# Substitutions in a minibinder against ribosomal protein bL17

The target was large ribosomal subunit protein bL17 from Gluconacetobacter diazotrophicus.

Target sequence: MRHGVAGRKLGVTSSHRAAMFRNMAVALIKHEQITTTLPKAKELRPVVEKLITLGKRGDLHARRQAYAQLRDDVIVSKLFSAVADRYKARNGGYIRVLKAGIRHGDAADMAVIELVDRDVAAKGQDSGPRPEAAAEDSLAA

Starting binder sequence: MSFEEEREKYLKLAKKQLKEAKEEAKKGGERPPDFVDVIRLKFAIGNIEGAKPGELKKIGKKYLKLFKSQVEELPKKYRKLAKKFIKEWEEELK

A model of the two together, with the target as the first chain:
Amino acid sequence: MRHGVAGRKLGVTSSHRAAMFRNMAVALIKHEQITTTLPKAKELRPVVEKLITLGKRGDLHARRQAYAQLRDDVIVSKLFSAVADRYKARNGGYIRVLKAGIRHGDAADMAVIELVDRDVAAKGQDSGPRPEAAAEDSLAA
Amino acid sequence: MSFEEEREKYLKLAKKQLKEAKEEAKKGGERPPDFVDVIRLKFAIGNIEGAKPGELKKIGKKYLKLFKSQVEELPKKYRKLAKKFIKEWEEELK
């Protein structure tokens, strides 16, 4: 195995990976529940928990730090308002990862990652499938 | 019992439980998703439908472990139904 051969490709891979986790964090804060692979869910949990801690601090430096990660004003506003208020009395443990099973096609370990005490109405409102099929389509993903 | 008979029994159980889970979710008023066993049962059905001979008990035991996991983290309104599903799979798997 040759570690040096892969070095230049890691930069492109790292940038794509960072964008993927940013998009997942935005989706999780927006919908408050998403389905993804178990490894991605486990890695996403501490990322979003740190963001919620920033929202609870509420100061300008925390908001700028959250924006640098999320790059989405609407989601940062939600993080620093509704989400922060919800977790003011909770010390950690804002995110739950639930094992969901095995995706048949590629045998991937799947998980549901969600906010504890989530707003169940947030899922499927702005980016989901038609309301009648929203929960079933999240499994297809 | 033949492979096809065993698979049909697992499918009947999983589809029945999926229907029950969806009905329980609807009792809360609006159509929120979202009892995780709905998602787990959809994955289970797909795995059972694609199962090869010799795989059914392994699949059933894996999903039984999943149903047993994190029961205390479920919303209270789903815990009774989740425990019912666990007992039904325990009976099916002996």
């Amino acid at each position: 195995m040759r570690h040096g051969v892969a070095g230049r490709k890691l930069g492109v891979t790292s940038s794509h990976r960072a964008a993927m986790f940013r998009n997942m964090a935005v989706a999780l804060i927006k919908h408050e529940q998403i389905t993804t692979t178990l490894p991605k869910a486990k890695e996403l949990r501490p990322v979003v928990e740190k963001l919620i801690t920033l929202g609870k601090r509420g100061d300008l430096h925390a908001r700028r730090q959250a924006y640098a990660q999320l790059r989405d004003d609407v989601i940062v506003s939600k993080l620093f308002s509704a989400v922060a208020d919800r977790y003011k009395a909770r010390n950690g443990g804002y995110i739950r990862v639930l094992k969901a099973g095995i995706r048949h096609g590629d045998a991937a370990d799947m998980a549901v990652i969600e906010l504890v005490d989530r707003d169940v109405a947030a899922k499927g409102q702005d980016s989901g499938p038609r309301p009648e099929a929203a929960a079933e389509d999240s499994l297809a993903a | 019992m033949s492979f096809e008979e065993e698979r049909e029994k697992y499918l009947k159980l999983a589809k029945k439980q999926l229907k029950e889970a969806k009905e329980e979710a609807k009792k809360g008023g609006e159509r929120p998703p979202d009892f995780v066993d709905v998602i787990r049962l959809k994955f289970a059905i797909g795995n059972i439908e694609g199962a090869k001979p010799g795989e059914l008990k392994k699949i059933g035991k894996k999903y039984l472990k999943l149903f047993k996991s994190q029961v205390e983290e479920l919303p209270k309104k789903y815990r009774k139904l989740a425990k019912k599903f666990i007992k039904e799979w325990e009976e099916e798997l002996k």

All structures and binding effects described here were computed rather than measured.

## Step 1: K62R/L66F/E73D

All told, the K62R/L66F/E73D variant was predicted to bind about as well as the starting design, which remained the reference, the best design so far and the basis for the next step. In the binder's helix 3, R62 rested against target I102 as lysine had. The larger F66 traded target A100 for G101 and I102, while the shorter D73 only grazed target R96. Small effects may have cancelled.

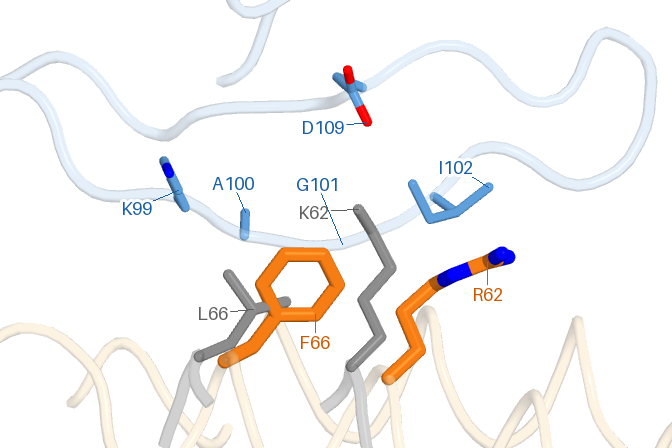
L66F and K62R near target K99 to I102, with old side chains gray, new ones orange and target residues blue. Only one of the repeated predictions is pictured each time, with dashes for its possible hydrogen bonds; only those that persist from model to model count as bonds in the text.

## Step 2: P32S/V36L/F43Q

The modelled interaction of the P32S/V36L/F43Q variant lost strength against the reference. Loop residue S32 gained a backbone hydrogen bond with target K123, and L36 in helix 2 kept valine's partners. Further along that helix, Q43 lost the phenyl ring's contacts with target A100 and M110. Polar glutamine plausibly suited that nonpolar patch less well, though it was not tested alone.

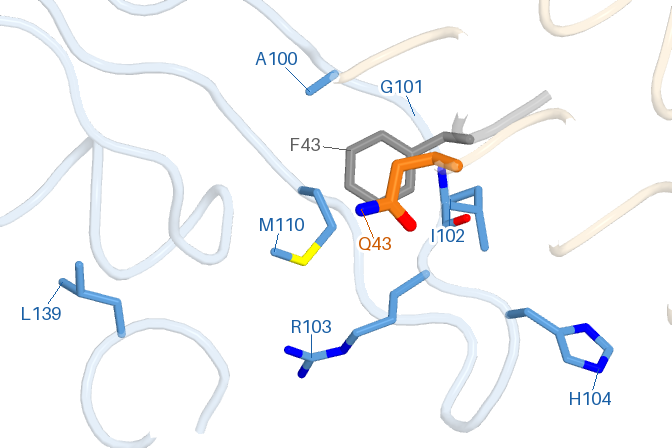
F43Q beside target A100, I102, R103 and M110.

## Step 3: K42N/A44Q/N47S

The way I see it, K42N/A44Q/N47S was a predicted gain for binding, and it became the reference. The contacts of these helix 2 residues did not explain why: N42 and Q44 had no lasting partner, and S47 lost asparagine's hydrogen bond to the backbone of target I102. However, the binder shifted, so that its D34 gained a backbone hydrogen bond to target Q33 and a salt bridge with target K123, and its F43 reached target G101. This new seating may have outweighed the lost bonds, including one from binder Q70 to target V97.

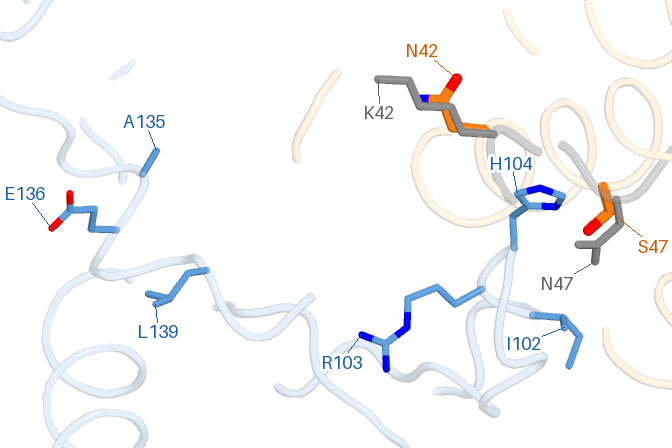
N47S and K42N with target I102, E136 and L139.

## Step 4: E73Q

With E73Q in place, the binder was predicted to hold the target more loosely. Q73, in helix 3, kept the backbone hydrogen bond to target R96 and added contact with target L98, but binder E30 and D34 lost their salt bridges to target R118 and K123. Removing a negative charge near R96 may also have cost some attraction.

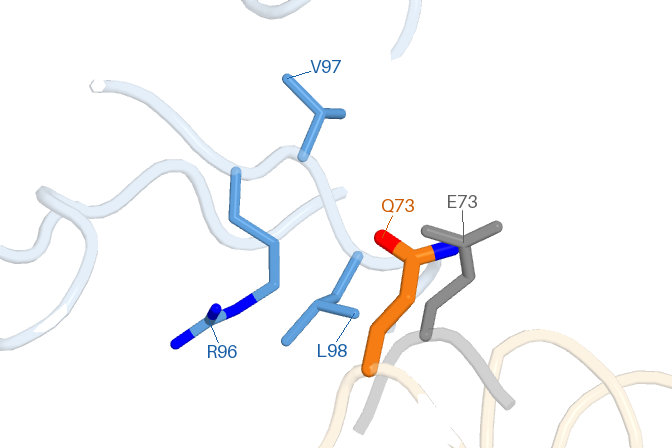
E73Q next to target R96, V97 and L98.

## Step 5: E30N/D34T/Y63W

All told, the E30N/D34T/Y63W variant was computed to bind more weakly. Neutralizing the two loop acids removed their salt bridges with target R118 and K123. In helix 3, W63 lacked tyrosine's hydroxyl and lost the hydrogen bond to the backbone of target I102. The binder also shifted, and any of these changes could have contributed.

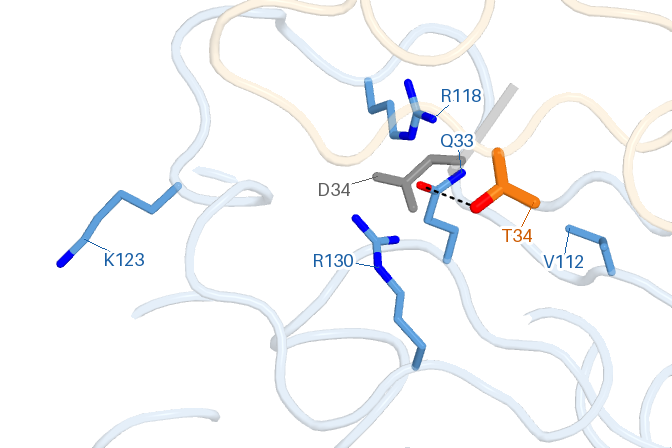
D34T among target Q33, R118 and K123.

## Step 6: E30Q/L66Y/P75T

The predicted interaction of the E30Q/L66Y/P75T variant lost a great deal of strength against the reference. Q30 still lay against target V120 but lacked the charge to pair with target R118, and loop residue T75 gave up proline's contact with target R96. Y66 added contact with target G101, apparently without making up the difference.

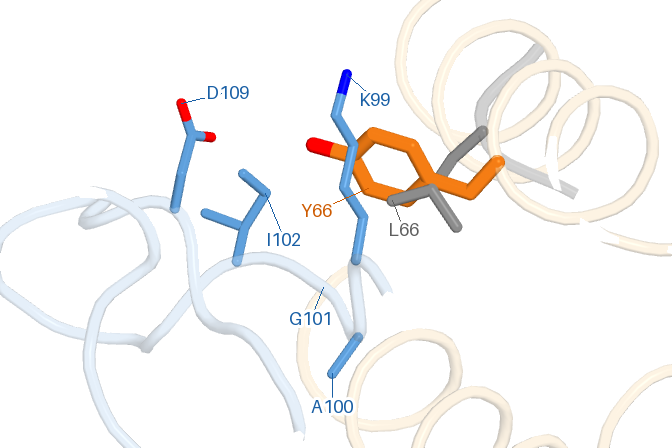
L66Y alongside target K99, A100 and G101.

## Step 7: R40H

As I read it, R40H was a loss for predicted binding. Arginine in helix 2 had lain against target A100, whereas histidine only brushed target K99 and A100. The shorter, stiffer side chain probably could not reach this strand as well.

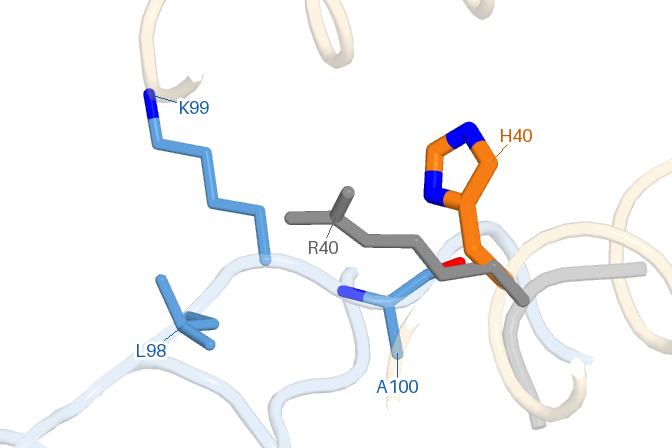
R40H facing target L98, K99 and A100.

## Step 8: K62R

Once K62R was introduced alone, the binder was expected to bind more loosely. Both side chains were positive and both met target I102, so the local contacts offered no explanation. The losses appeared elsewhere, in the salt bridges of binder E30 and D34 and the contact of binder P75 with target R96.

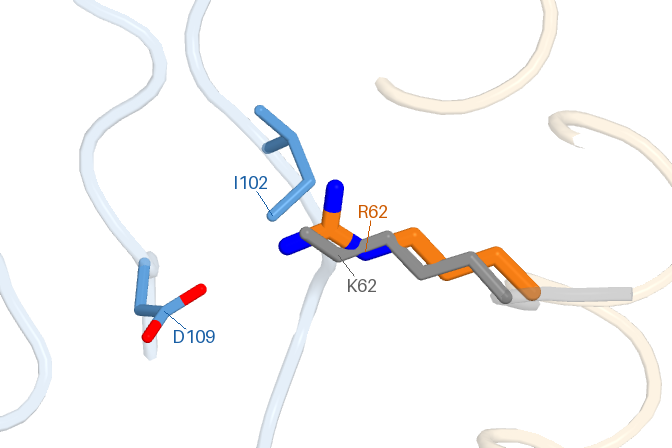
K62R near target I102 and D109.

## Step 9: R31Q/D34P/V36E

All told, the R31Q/D34P/V36E variant was predicted to bind far more weakly. It could not be placed reliably on the target, so only the old contacts offered clues. V36 had sat against the hydrophobic target residues L98 and V112, where a charge would be costly to bury. Proline at binder position 34 removed both the acid that paired with target K123 and the backbone NH.

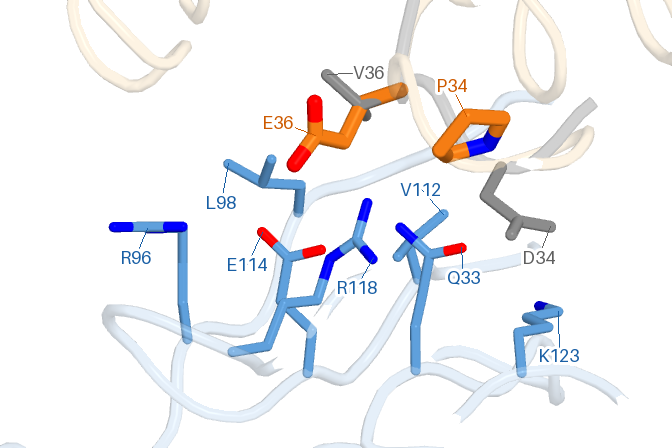
V36E and D34P with target Q33, L98, V112 and K123.

## Step 10: E73D

The modelled interaction of the E73D variant was weaker than that of the reference. D73 touched target L98 but lost the backbone hydrogen bond to target R96. The binder shifted, and its D34 replaced its E30 as the partner of target R118. Together with step 4, this suggested that glutamate's length and charge both mattered.

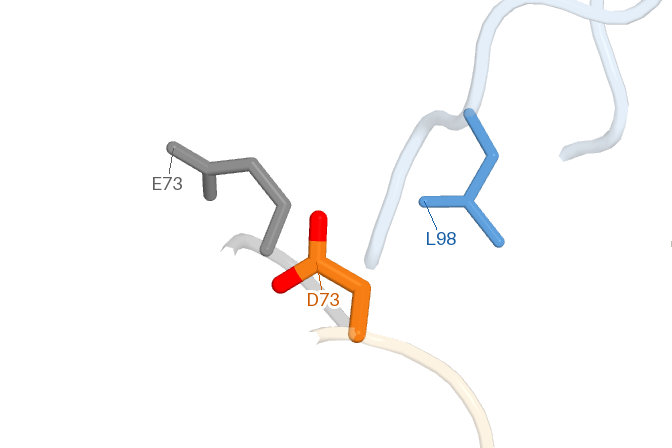
E73D beside target L98.

## Step 11: E8K/N42K/Q44A

The way I see it, E8K/N42K/Q44A was a large predicted loss for binding. None of these positions held the target before or after, yet binder E30, D34 and F43 each lost an interaction. The variant undid part of step 3 and made the binder more positive, which might be unfavorable near a basic target surface. Direct contacts could not settle the cause.

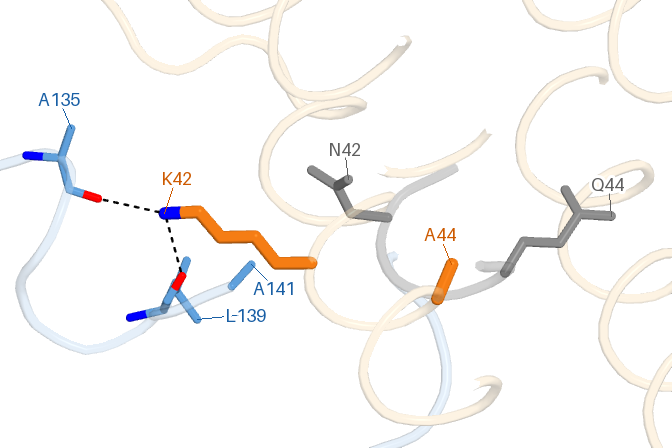
N42K and Q44A with target A135, L139 and A141.

## Step 12: S47E/Y63R/L74Y

With S47E/Y63R/L74Y in place, the binder was computed to bind much more loosely. R63 hydrogen-bonded to the backbone of target A100, giving up tyrosine's fit against target G101 and its bond to target I102. Binder E47 reached I102 while binder K62 left it, and Y74 kept leucine's contact with target L98. Losing Y63 was a plausible cause, though not an isolated one.

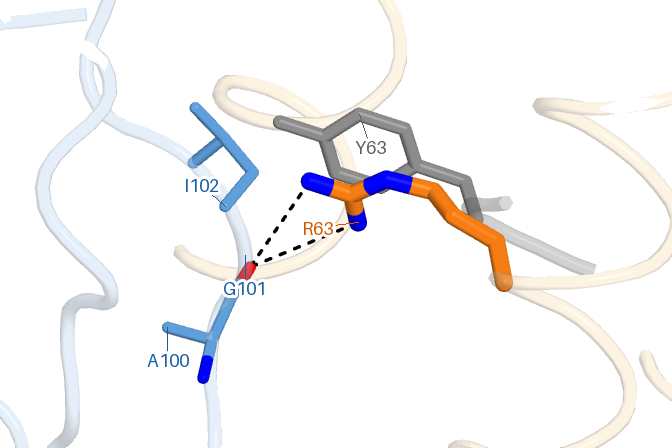
Y63R against target A100, G101 and I102.

## Step 13: P32L

All told, the P32L variant bound more weakly in the prediction. Neither residue made lasting contact with the target, and binder Q70 even regained its bond to target V97, so the contacts did not explain the result. Proline may have helped by stiffening the loop that carried E30 and D34.

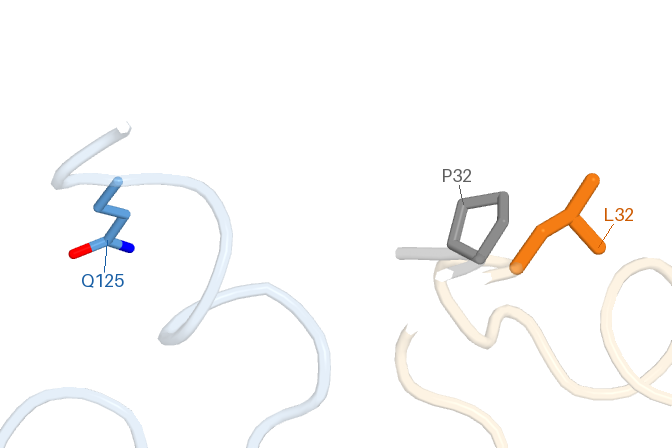
P32L near target Q125.

## Step 14: D34Y

The predicted interaction of the D34Y variant gained strength, making it the new reference. Tyrosine gave up the salt bridge with target K123 but still lay against that residue, and its backbone now hydrogen-bonded to target R118 as well as Q33. Binder Q70 also recovered its bond to the backbone of target V97. A charge at position 34 therefore seemed dispensable when other interactions compensated.

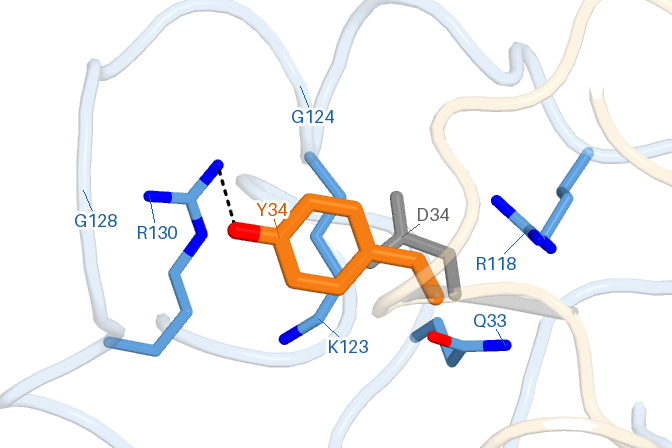
D34Y among target Q33, R118 and K123.

## Step 15: Y34D/D37P/K76E

To my eye, Y34D/D37P/K76E was a gain for predicted binding, and it became the reference. The restored D34 again formed a salt bridge with target K123. This design differed from that of step 3 only by D37P/K76E, so that pair accounted for the advance over it, although neither residue held the target. Proline may have steadied the start of helix 2, and glutamate in the loop after helix 3 may have complemented the target's positive charge.

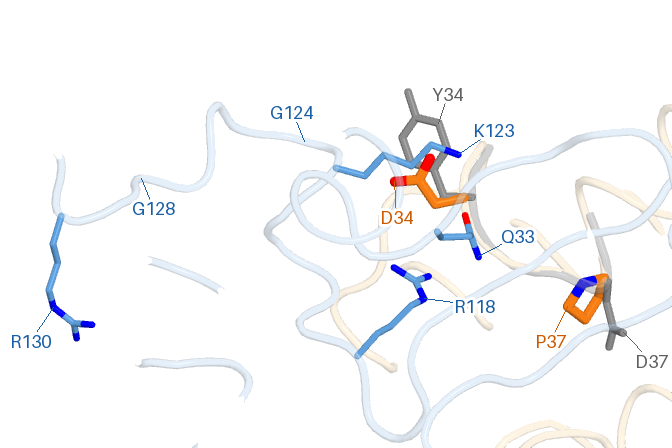
Y34D and D37P with target Q33, R118 and K123.

## Step 16: V36M

Once V36M was introduced, the binder was predicted to bind more loosely. Valine had touched target L98, while methionine also reached target A100 and V112. The wider contact did not explain the loss, but a long, flexible side chain may have crowded the site or been costly to hold still.

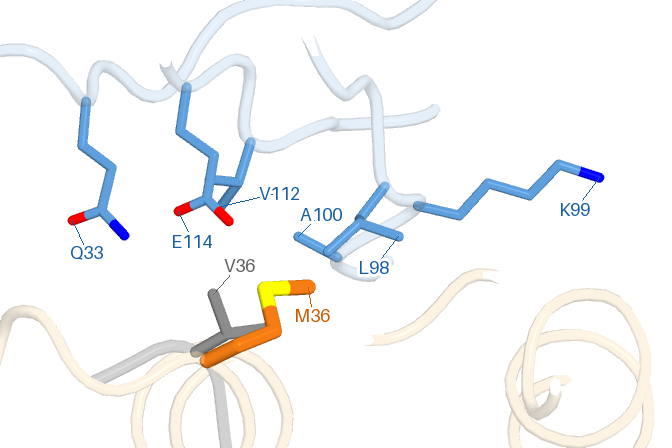
V36M facing target L98, A100 and V112.

## Step 17: D34S/R40L/K62N

All told, the D34S/R40L/K62N variant was computed to bind far more weakly. S34 lost the salt bridge with target K123, L40 could not supply arginine's hydrogen bond to the backbone of target K99, and N62 fell away from target I102. Binder F43, Y63 and Q70 also lost contacts, suggesting a loosening along the target strand.

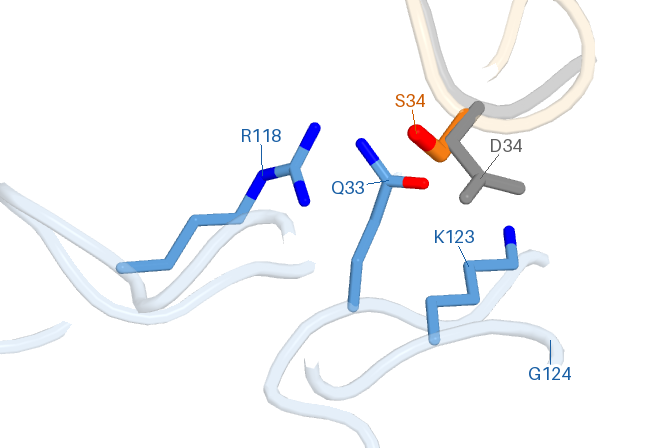
D34S beside target Q33, R118 and K123.

## Step 18: F43M/L66W/F67Y

The modelled interaction of the F43M/L66W/F67Y variant lost strength against the reference. M43 kept most of phenylalanine's partners but not target T35, and Y67 lost a faint contact with target A100. W66 spread to target G101 and D109, and binder K62 gained a salt bridge with D109. These additions may not have offset the missing ring at position 43, but the substitutions could not be judged separately.

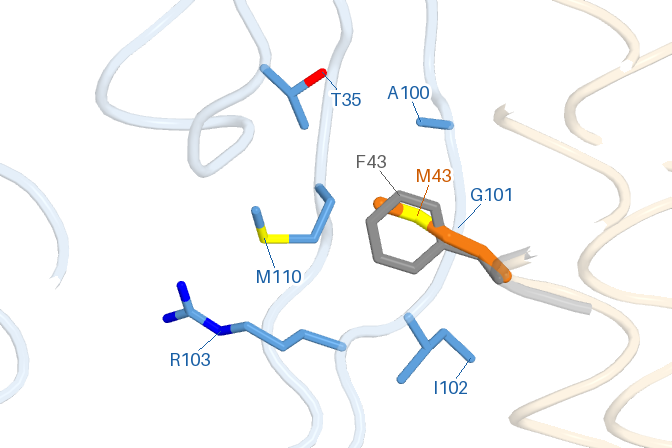
F43M among target T35, A100, G101 and M110.

## Step 19: R31L/Q70A/E73D

The way I see it, R31L/Q70A/E73D was a large loss for predicted binding. Q70 had hydrogen-bonded to the backbone of target V97 and K99 and lain against target L98, all of which alanine gave up. D73 lost the bond to target R96, as in step 10, and L31 left target G124. Removing glutamine's amide probably added to the cost of E73D.

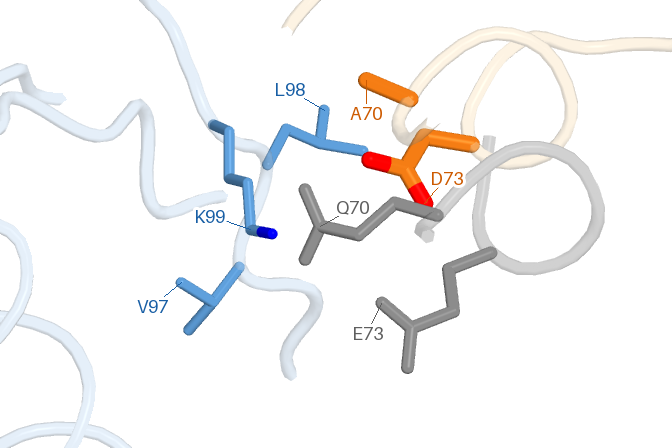
Q70A and E73D along target V97, L98 and K99.

## The final design: D37P/K42N/A44Q/N47S/K76E

The best design came from step 15 and was predicted to bind far more strongly than the start, with a confidently modelled interface.

Final binder sequence: MSFEEEREKYLKLAKKQLKEAKEEAKKGGERPPDFVPVIRLNFQIGSIEGAKPGELKKIGKKYLKLFKSQVEELPEKYRKLAKKFIKEWEEELK

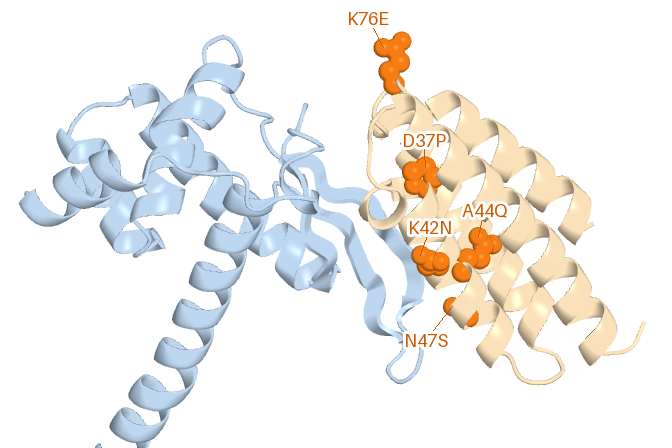
The final complex, with the target pale blue, the binder pale orange and side chains that differ from the start as orange spheres.

## What this target wants from a binder

The predictions favored a binder that covered the target strand from R96 to I102 and hydrogen-bonded to its backbone. Those bonds came from a long arginine at binder position 40, a tyrosine at 63 and a glutamine at 70. Around them, the favored designs kept a compact V36, an aromatic F43, hydrophobic I39, L66 and L74, and K62 against target I102.

The target's basic residues were best matched by acids: binder E30 with target R118, binder D34 with target K123, and binder E73 near target R96. Tyrosine also served at position 34. None of the retained substitutions made steady contact with the target, so they probably acted through shape, seating or overall charge.

The predictions argued against the single substitutions P32L, V36M, R40H, K62R, E73Q and E73D. Less certainly, because these came in combinations, they argued against a charge at position 36, added positive charge, and replacing F43, Y63 or Q70. Extra contacts did not reliably improve predicted binding, so the favored approach was to preserve the strand-facing residues and vary the positions around them.